# Design review: a nanobody against a Bacillaceae acylphosphatase

The starting design is a 125-residue nanobody (VHH) modelled against an acylphosphatase from Bacillaceae.

Target sequence: MRIHGIIHGRVQGVGFRFSAKQYAVKHNLCGWVKNKLDGTVEIEVEGKKSEMDSFLSELKRGFHPAIKVTDMILTPLDKEVGYQEFHIKH

Starting nanobody: QVQLQESGGGLVQAGGSLRLSCAASGRTFTFIAMGWFRQAPGKEREFVAAIIWFFDLTKYVDSVKGRFTISRDNSKNTVYLEMNSLKPEDTAVYYCGANNTVRLKGPIRIKLDYWGQGTQVTVSS

Folding the sequences together gives this model.
């Protein structure tokens, strides 16, 4: 399965993208994460639903205290791309 | 285009049970939220129940808690509403709805962008 997300809050400059990568790898999830110019973070994640639920639960909590997630806008996508890794886009 | 088709409505005596089904067809989507609203004559459409794909989260209006159960199959394109211990005040047209996008964190607001035509549920005393 694949999900697209837009994450609002104190999510840039606080280690969010590195934490997202760490937790995605831990859960055998692939995709990417990117800072947007409007201060939000865009993410795409691909993998098993059970691992996705675990990853998104940690993301919703903020991964660690320096990150504050205030809103998450999630859209499931119909097709997998077949991502082979999780990487930080610039 | 997406079509939602409700079924399972009808006439039932108070205390009885009905099972509503809603199947989505047309373009293939994985809906992140599916649910049921109802509208009694002369009233605004009110929320009944929803299931959110994320965490398999379910929400119910207080008046149906313990009596109604929402579920969906693994395809995520069909949702069910099991209605037990039905009361005359449950009489309404029941509408199935869905959307592809949810907001998580803070108060959950369920806005359904796709709607079915509705199925009548009538509970006689």
């Amino acid at each position: 399965m694949r999900i697209h997300g837009i994450i609002h809050g104190r999510v840039q400059g606080v280690g969010f993208r590195f934490s997202a990568k760490q937790y995605a790898v831990k859960h055998n999830l692939c995709g990417w994460v990117k800072n947007k110019l409007d201060g939000t973070v865009e993410i795409e994640v691909e993998g098993k639903k059970s691992e996705m639920d675990s990853f998104l639960s940690e993301l919703k909590r903020g991964f660690h205290p320096a990150i504050k997630v205030t809103d998450m806008i999630l859209t499931p996508l119909d097709k997998e791309v077949g991502y082979q890794e999780f990487h930080i886009k610039h | 285009q997406v079509q939602l088709q409700e079924s399972g409505g009808g006439l039932v005596q108070a205390g009885g049970s009905l099972r509503l089904s809603c199947a989505a067809s047309g373009r293939t989507f994985t809906f992140i939220a599916m649910g049921w609203f109802r509208q009694a004559p002369g009233k605004e459409r009110e929320f009944v129940a929803a299931i959110i794909w994320f965490f398999d989260l379910t929400k119910y209006v207080d008046s149906v808690k313990g009596r109604f159960t929402i579920s969906r199959d693994n395809s995520k394109n069909t949702v069910y509403l099991e209605m037990n211990s039905l009361k005359p005040e449950d009489t309404a047209v029941y509408y199935c709805g869905a959307n592809n996008t949810v907001r998580l964190k803070g108060p959950i607001r369920i806005k359904l962008d796709y709607w079915g035509q509705g199925t009548q549920v009538t509970v006689s005393s």

All structures and binding outcomes here are computational estimates, and none has been measured. Numbering is sequential along each chain, not by an antibody scheme.

The binder's CDR3 runs along a target strand, with V102 and L104 making backbone hydrogen bonds to target L74 and M72. Binder R103 forms a salt bridge with target D71, T101 hydrogen-bonds to T75, and K105 reaches K60. In CDR2, W53, F54 and F55 cover target M1, L74 and the helix bearing K49, D53, L56 and S57. In CDR1, I32 rests on target L74 and P76.

Each trial mutates the baseline, meaning the best design so far, and is compared with it.

## CDR1 and CDR3 along the target strand

Trial 1 changes T to G at position 28, N to F at 100, V to L at 102 and R to D at 103. In silico, affinity declines. No reliable pose emerges, so the new contacts are unknown. Replacing the salt-bridging arginine with an acid beside target D71 is a plausible cause, though no mutation is isolated.

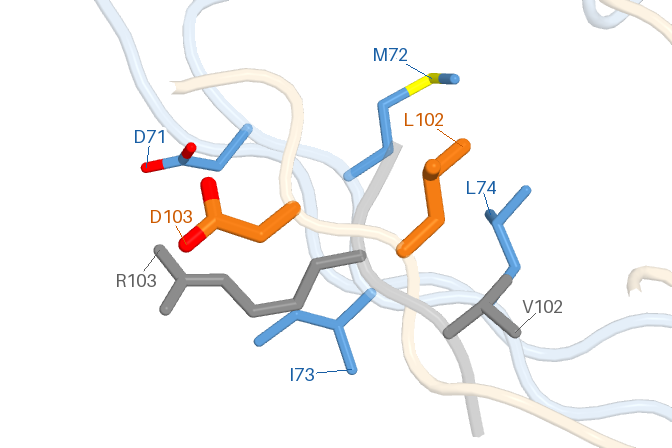
R to D at 103 and V to L at 102 near target D71, M72, I73 and L74, with old side chains gray, new ones orange and target residues blue. Dashes in these pictures mark polar contacts in a single prediction; the description keeps to bonds found in a majority of the models.

Trial 2, I to V at position 32 and G to P at 106, strengthens predicted binding. The shorter valine keeps target P76 but leaves L74, while the proline grazes T70. Binder W53 also reaches target P76, and F55 gains a backbone hydrogen bond to target D53. Proline may stiffen CDR3, but the credit is shared, and both mutations enter the baseline.

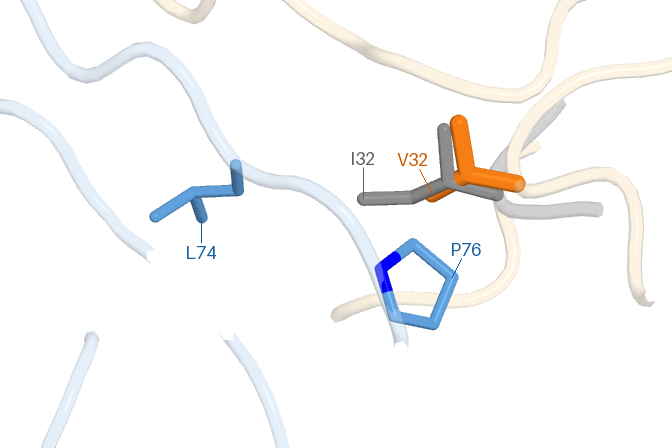
I to V at 32, with target L74 and P76.

In trial 3, K to G at position 105 is a predicted improvement. The lysine's packing against target D71 goes, but the backbone hydrogen bond to it survives. Binder L104 now meets target L74, P106 settles on T70, and R109 forms a salt bridge with D71. Removing the side chain seems to let the loop seat better, and the glycine is kept.

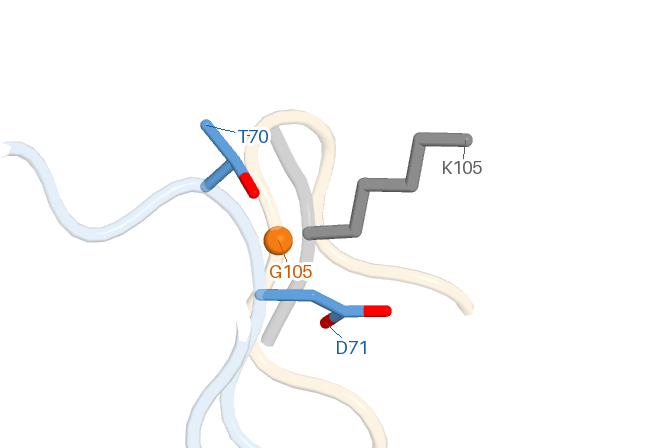
K to G at 105, with target T70 and D71.

Trial 4 tries P to Y at position 106, and computed binding is equivalent to the baseline. Tyrosine trades the proline's contact with target T70 for packing and a hydrogen bond at K60, while binder L104 shifts its packing from L74 to M72. The exchange appears even, and proline stays.

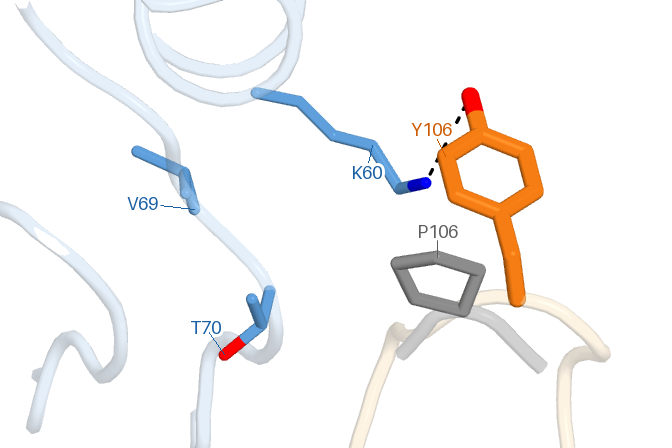
P to Y at 106, with target K60, V69 and T70.

For trial 5, T to G at position 30 and L to I at 104, binding is expected to hold. Glycine gives up target P76, which binder F29 and F54 pick up, and F29 also meets D78. Isoleucine keeps the backbone bond to target M72 but packs against K60 and M72 instead of L74. Binder G105 loses its bond to D71, and P106 its packing on T70. Neither mutation is adopted.

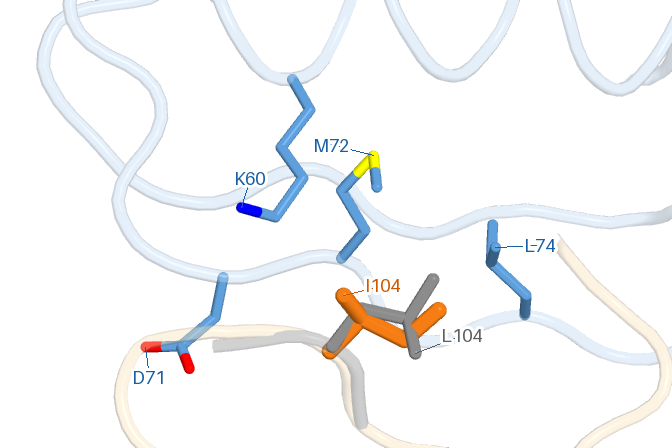
L to I at 104, with target K60, D71, M72 and L74.

With T to W at position 101 and R to K at 109, trial 6 lowers modelled affinity. Tryptophan lies against target T75 without the threonine's hydrogen bond, and lysine fails to keep the salt bridge to D71. Either polar loss could matter, and the baseline stands.

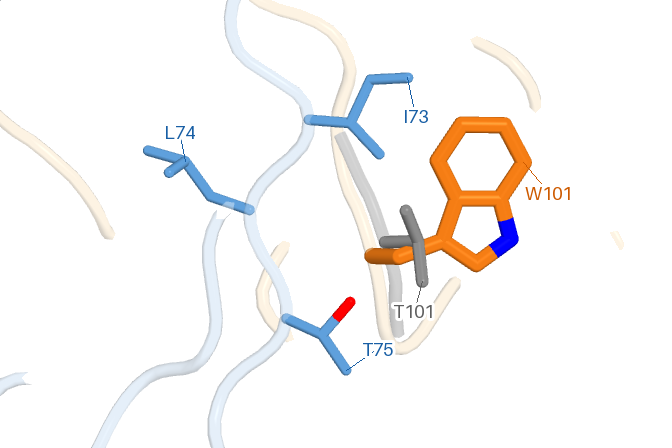
T to W at 101, with target I73, L74 and T75.

Trial 7, N to T at position 100 and L to I at 104, leaves predicted binding as it is. Like asparagine, threonine only skims target L74, T75 and P76. Isoleucine again turns toward K60 and M72, with the same losses at binder G105 and P106, and F54 again gains target P76. The baseline is unchanged.

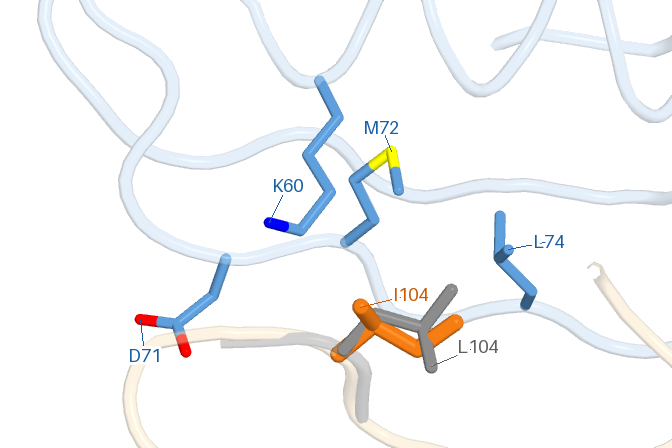
L to I at 104, shown with target K60, D71, M72 and L74.

## CDR2 at the helix and its neighbouring strands

Trial 8 combines F to M at position 55, L to I at 104, I to V at 110 and L to P at 112, and is a predicted step forward. Methionine preserves the phenylalanine's packing on target D53, L56 and S57 and its backbone bond to D53. Isoleucine repeats its earlier rearrangement, and positions 110 and 112 have no stable target contact before or after. Binder F54 gains target M1 and P76, while binder D56 loses a salt bridge to K49. The contacts do not single out a cause, and all four mutations are carried forward.

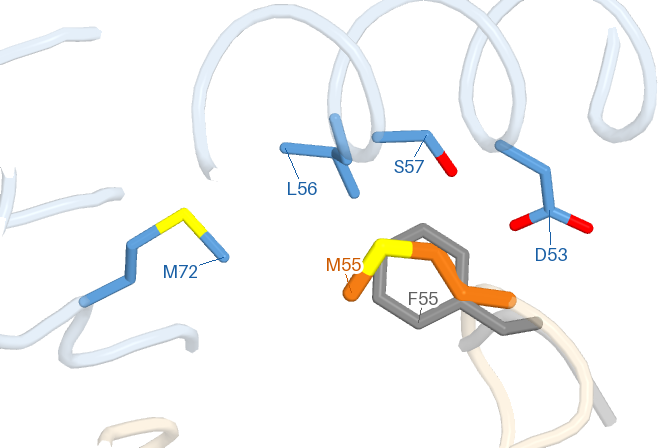
F to M at 55, with target D53, L56, S57 and M72.

Trial 9, F to Y at position 54, is computed to bind more weakly than the baseline. Phenylalanine sits among target M1, I3, L56, L74 and P76. Tyrosine adds M52 but loses L74 and P76, and binding falls despite a restored salt bridge from binder R109 to D71. This greasy pocket probably accommodates a hydroxyl poorly.

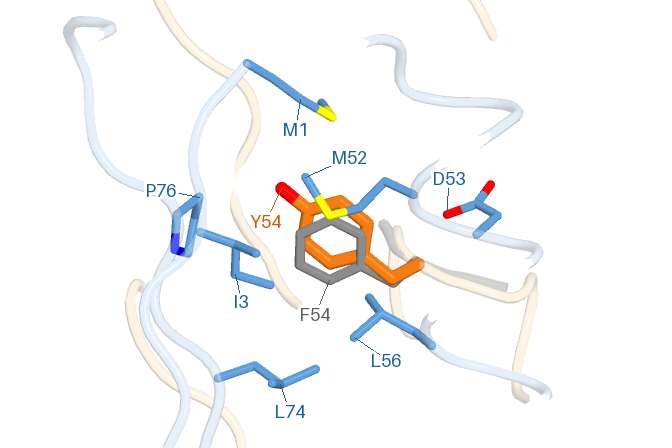
F to Y at 54, with target M1, I3, M52, L56, L74 and P76.

## The strand and its flanking contacts

For trial 10, G to D at position 105 and P to L at 106, binding is expected to fall sharply. Aspartate, like glycine, only brushes target T70 and D71, leucine loses the proline's light touch on T70, and binder R103 stops packing against D71. These small changes hardly explain so large a drop, though an acid near D71 or a looser loop may contribute.

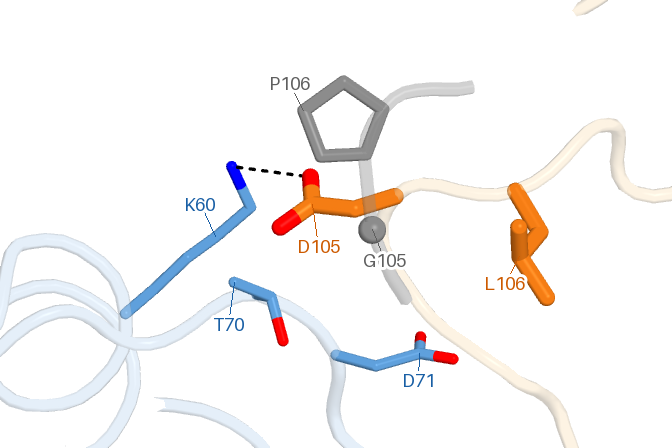
G to D at 105 and P to L at 106, with target K60, T70 and D71.

Trial 11 changes F to W at position 29, W to F at 53, V to P at 102 and R to K at 103. Predicted affinity drops steeply, and the complex cannot be placed with confidence. In the baseline, binder W53 lies on target M1, K49 and P76, and V102 and R103 hold the strand. Proline has no backbone NH to pair with target L74, making it a suspect, though an unproven one.

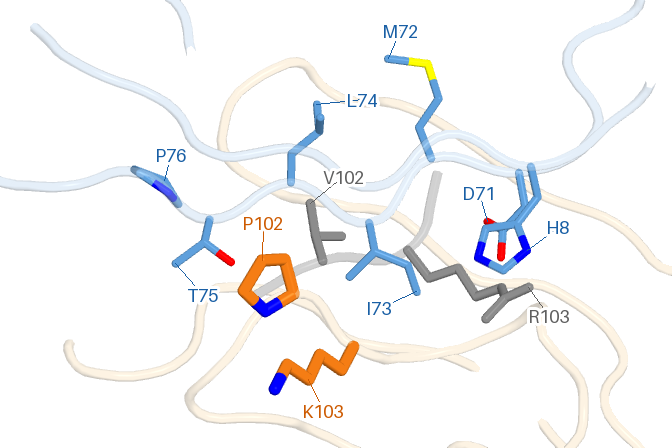
V to P at 102 and R to K at 103, with target D71, M72, I73, L74 and T75.

Trial 12, T to S at position 28, T to D at 30, T to R at 101 and G to L at 105, greatly weakens modelled binding. Serine loses a faint contact with target D78, and aspartate brings a like charge near it. Arginine packs on T75 without the hydrogen bond. Leucine adds packing on target K60, V69, T70 and D71, while binder W53 loses P76 and R103 its packing on D71. The added bulk does not rescue this combination.

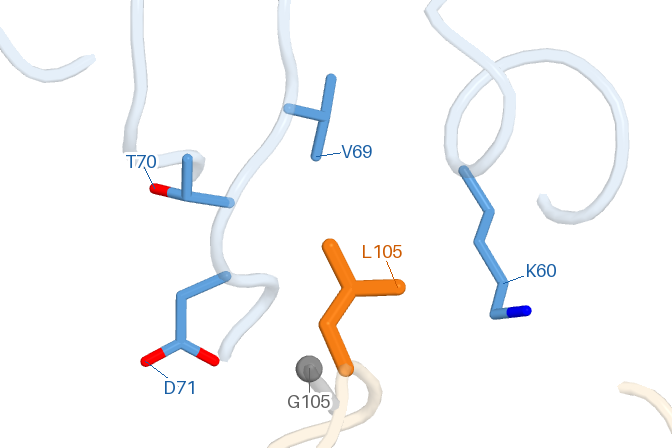
G to L at 105, with target K60, V69, T70 and D71.

## The pocket beside target L56

In trial 13, M to R at position 55 and N to Y at 100 are a predicted step backward. Arginine keeps the backbone bond and packing at target D53, but leaves L56 and S57 and forms no salt bridge. Tyrosine stays marginal, like the asparagine. Binder F54 slides from target M1, I3 and P76 toward D53 and S57, suggesting that CDR2 is partly unseated.

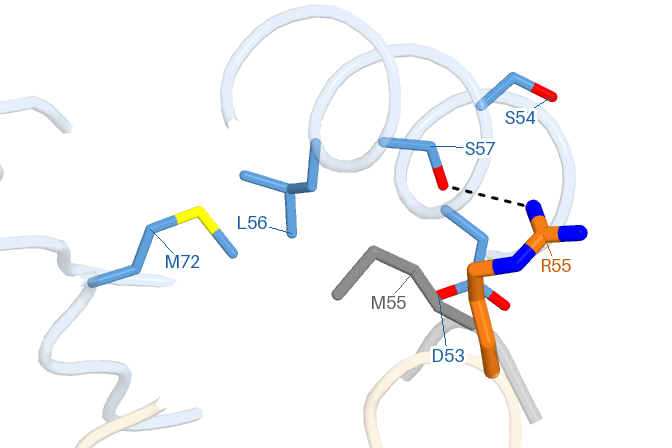
M to R at 55, with target D53, L56, S57 and M72.

Trial 14, F to R at position 54, is computed to be far weaker than the baseline. There is no dependable pose to inspect. The likely problem is a charge placed where phenylalanine was surrounded by nonpolar target side chains.

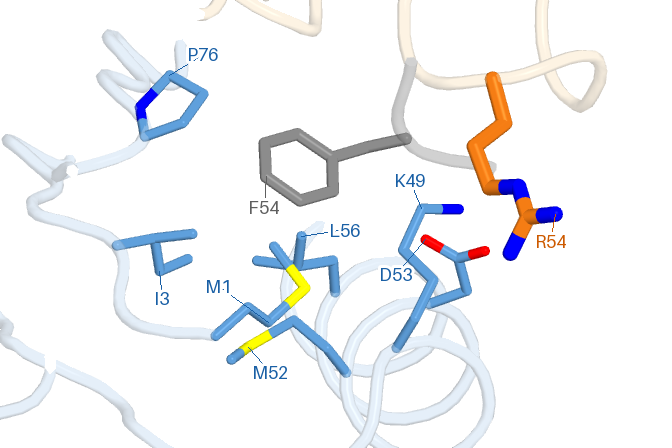
F to R at 54, laid onto the earlier design's pose, with target M1, I3, K49, M52, D53, L56 and P76.

For trial 15, F to L at both positions 31 and 54, binding is expected to rise. L31 lightly touches target P76, where phenylalanine had no lasting contact. L54 gives up P76 but keeps M1, I3, L56 and L74. Binder M55 gains target M72, while W53 loses its packing on M1, K49 and P76. A compact nonpolar side chain may suit the pocket, although neither mutation is tested alone. Both join the baseline.

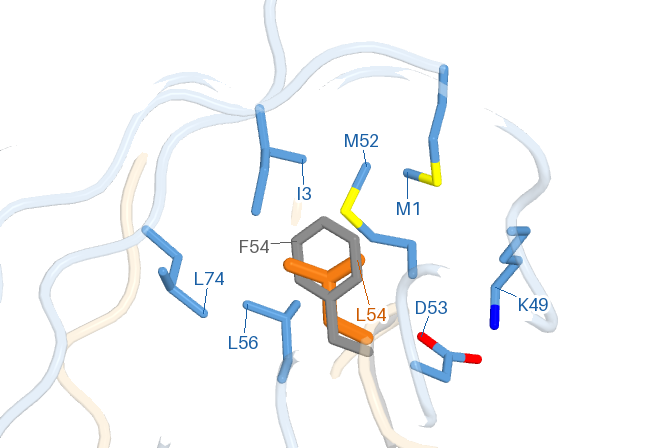
F to L at 54, with target M1, I3, L56 and L74.

Trial 16 changes F to M at position 29, L to I at 54, V to H at 102 and R to L at 103. In silico, affinity declines severely, with no trustworthy pose. The mutations alter the contact with target D78, the pocket residue and the strand pairing together, and leucine cannot form a salt bridge with D71. Isoleucine at 54 therefore cannot be judged separately.

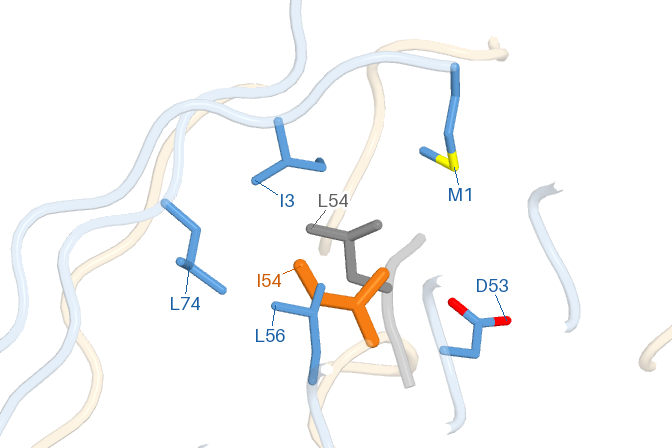
L to I at 54, with target M1, I3, D53, L56 and L74.

## What the target asks of a binder

The best design comes from trial 15, with a confidently modelled interface and much stronger predicted binding than the start. It carries L31, V32, L54, M55, I104, G105, P106, V110 and P112.

Final nanobody: QVQLQESGGGLVQAGGSLRLSCAASGRTFTLVAMGWFRQAPGKEREFVAAIIWLMDLTKYVDSVKGRFTISRDNSKNTVYLEMNSLKPEDTAVYYCGANNTVRIGPPIRVKPDYWGQGTQVTVSS

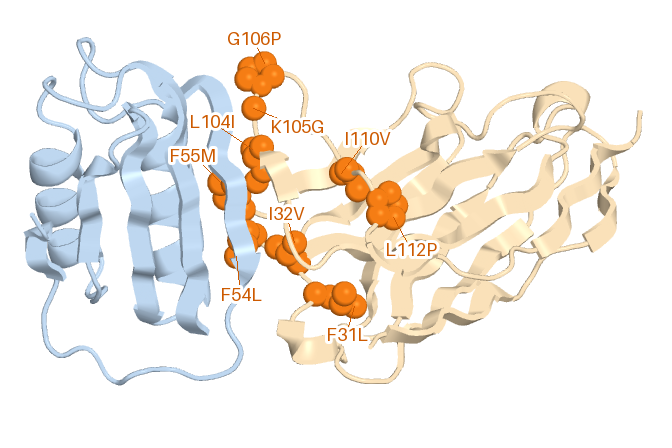
The whole final complex, with the target pale blue, the binder pale orange and side chains that differ from the start as orange spheres.

The predictions favor a CDR3 that pairs its backbone with target L74 and M72 through positions 102 and 104, with valine at the first and leucine or isoleucine at the second. They favor threonine at 101 for target T75 and arginine at 103 for D71, although these were only replaced in combination with other mutations. Glycine is preferred at 105, followed by proline or tyrosine.

In CDR2, they favor leucine or phenylalanine at 54 for the pocket of target M1, I3, L56 and L74, and a nonpolar residue such as methionine at 55 against the helix. Binder V32 and F29 cover target P76 and D78. Binder D56 ends up near the like charge of target D53, and is never mutated.

The clearest thing to avoid is a hydroxyl or positive charge at 54. With less certainty, the predictions also disfavor acids near target D71 or D78, proline at 102, arginine at 55 and bulky residues at 101 or 105.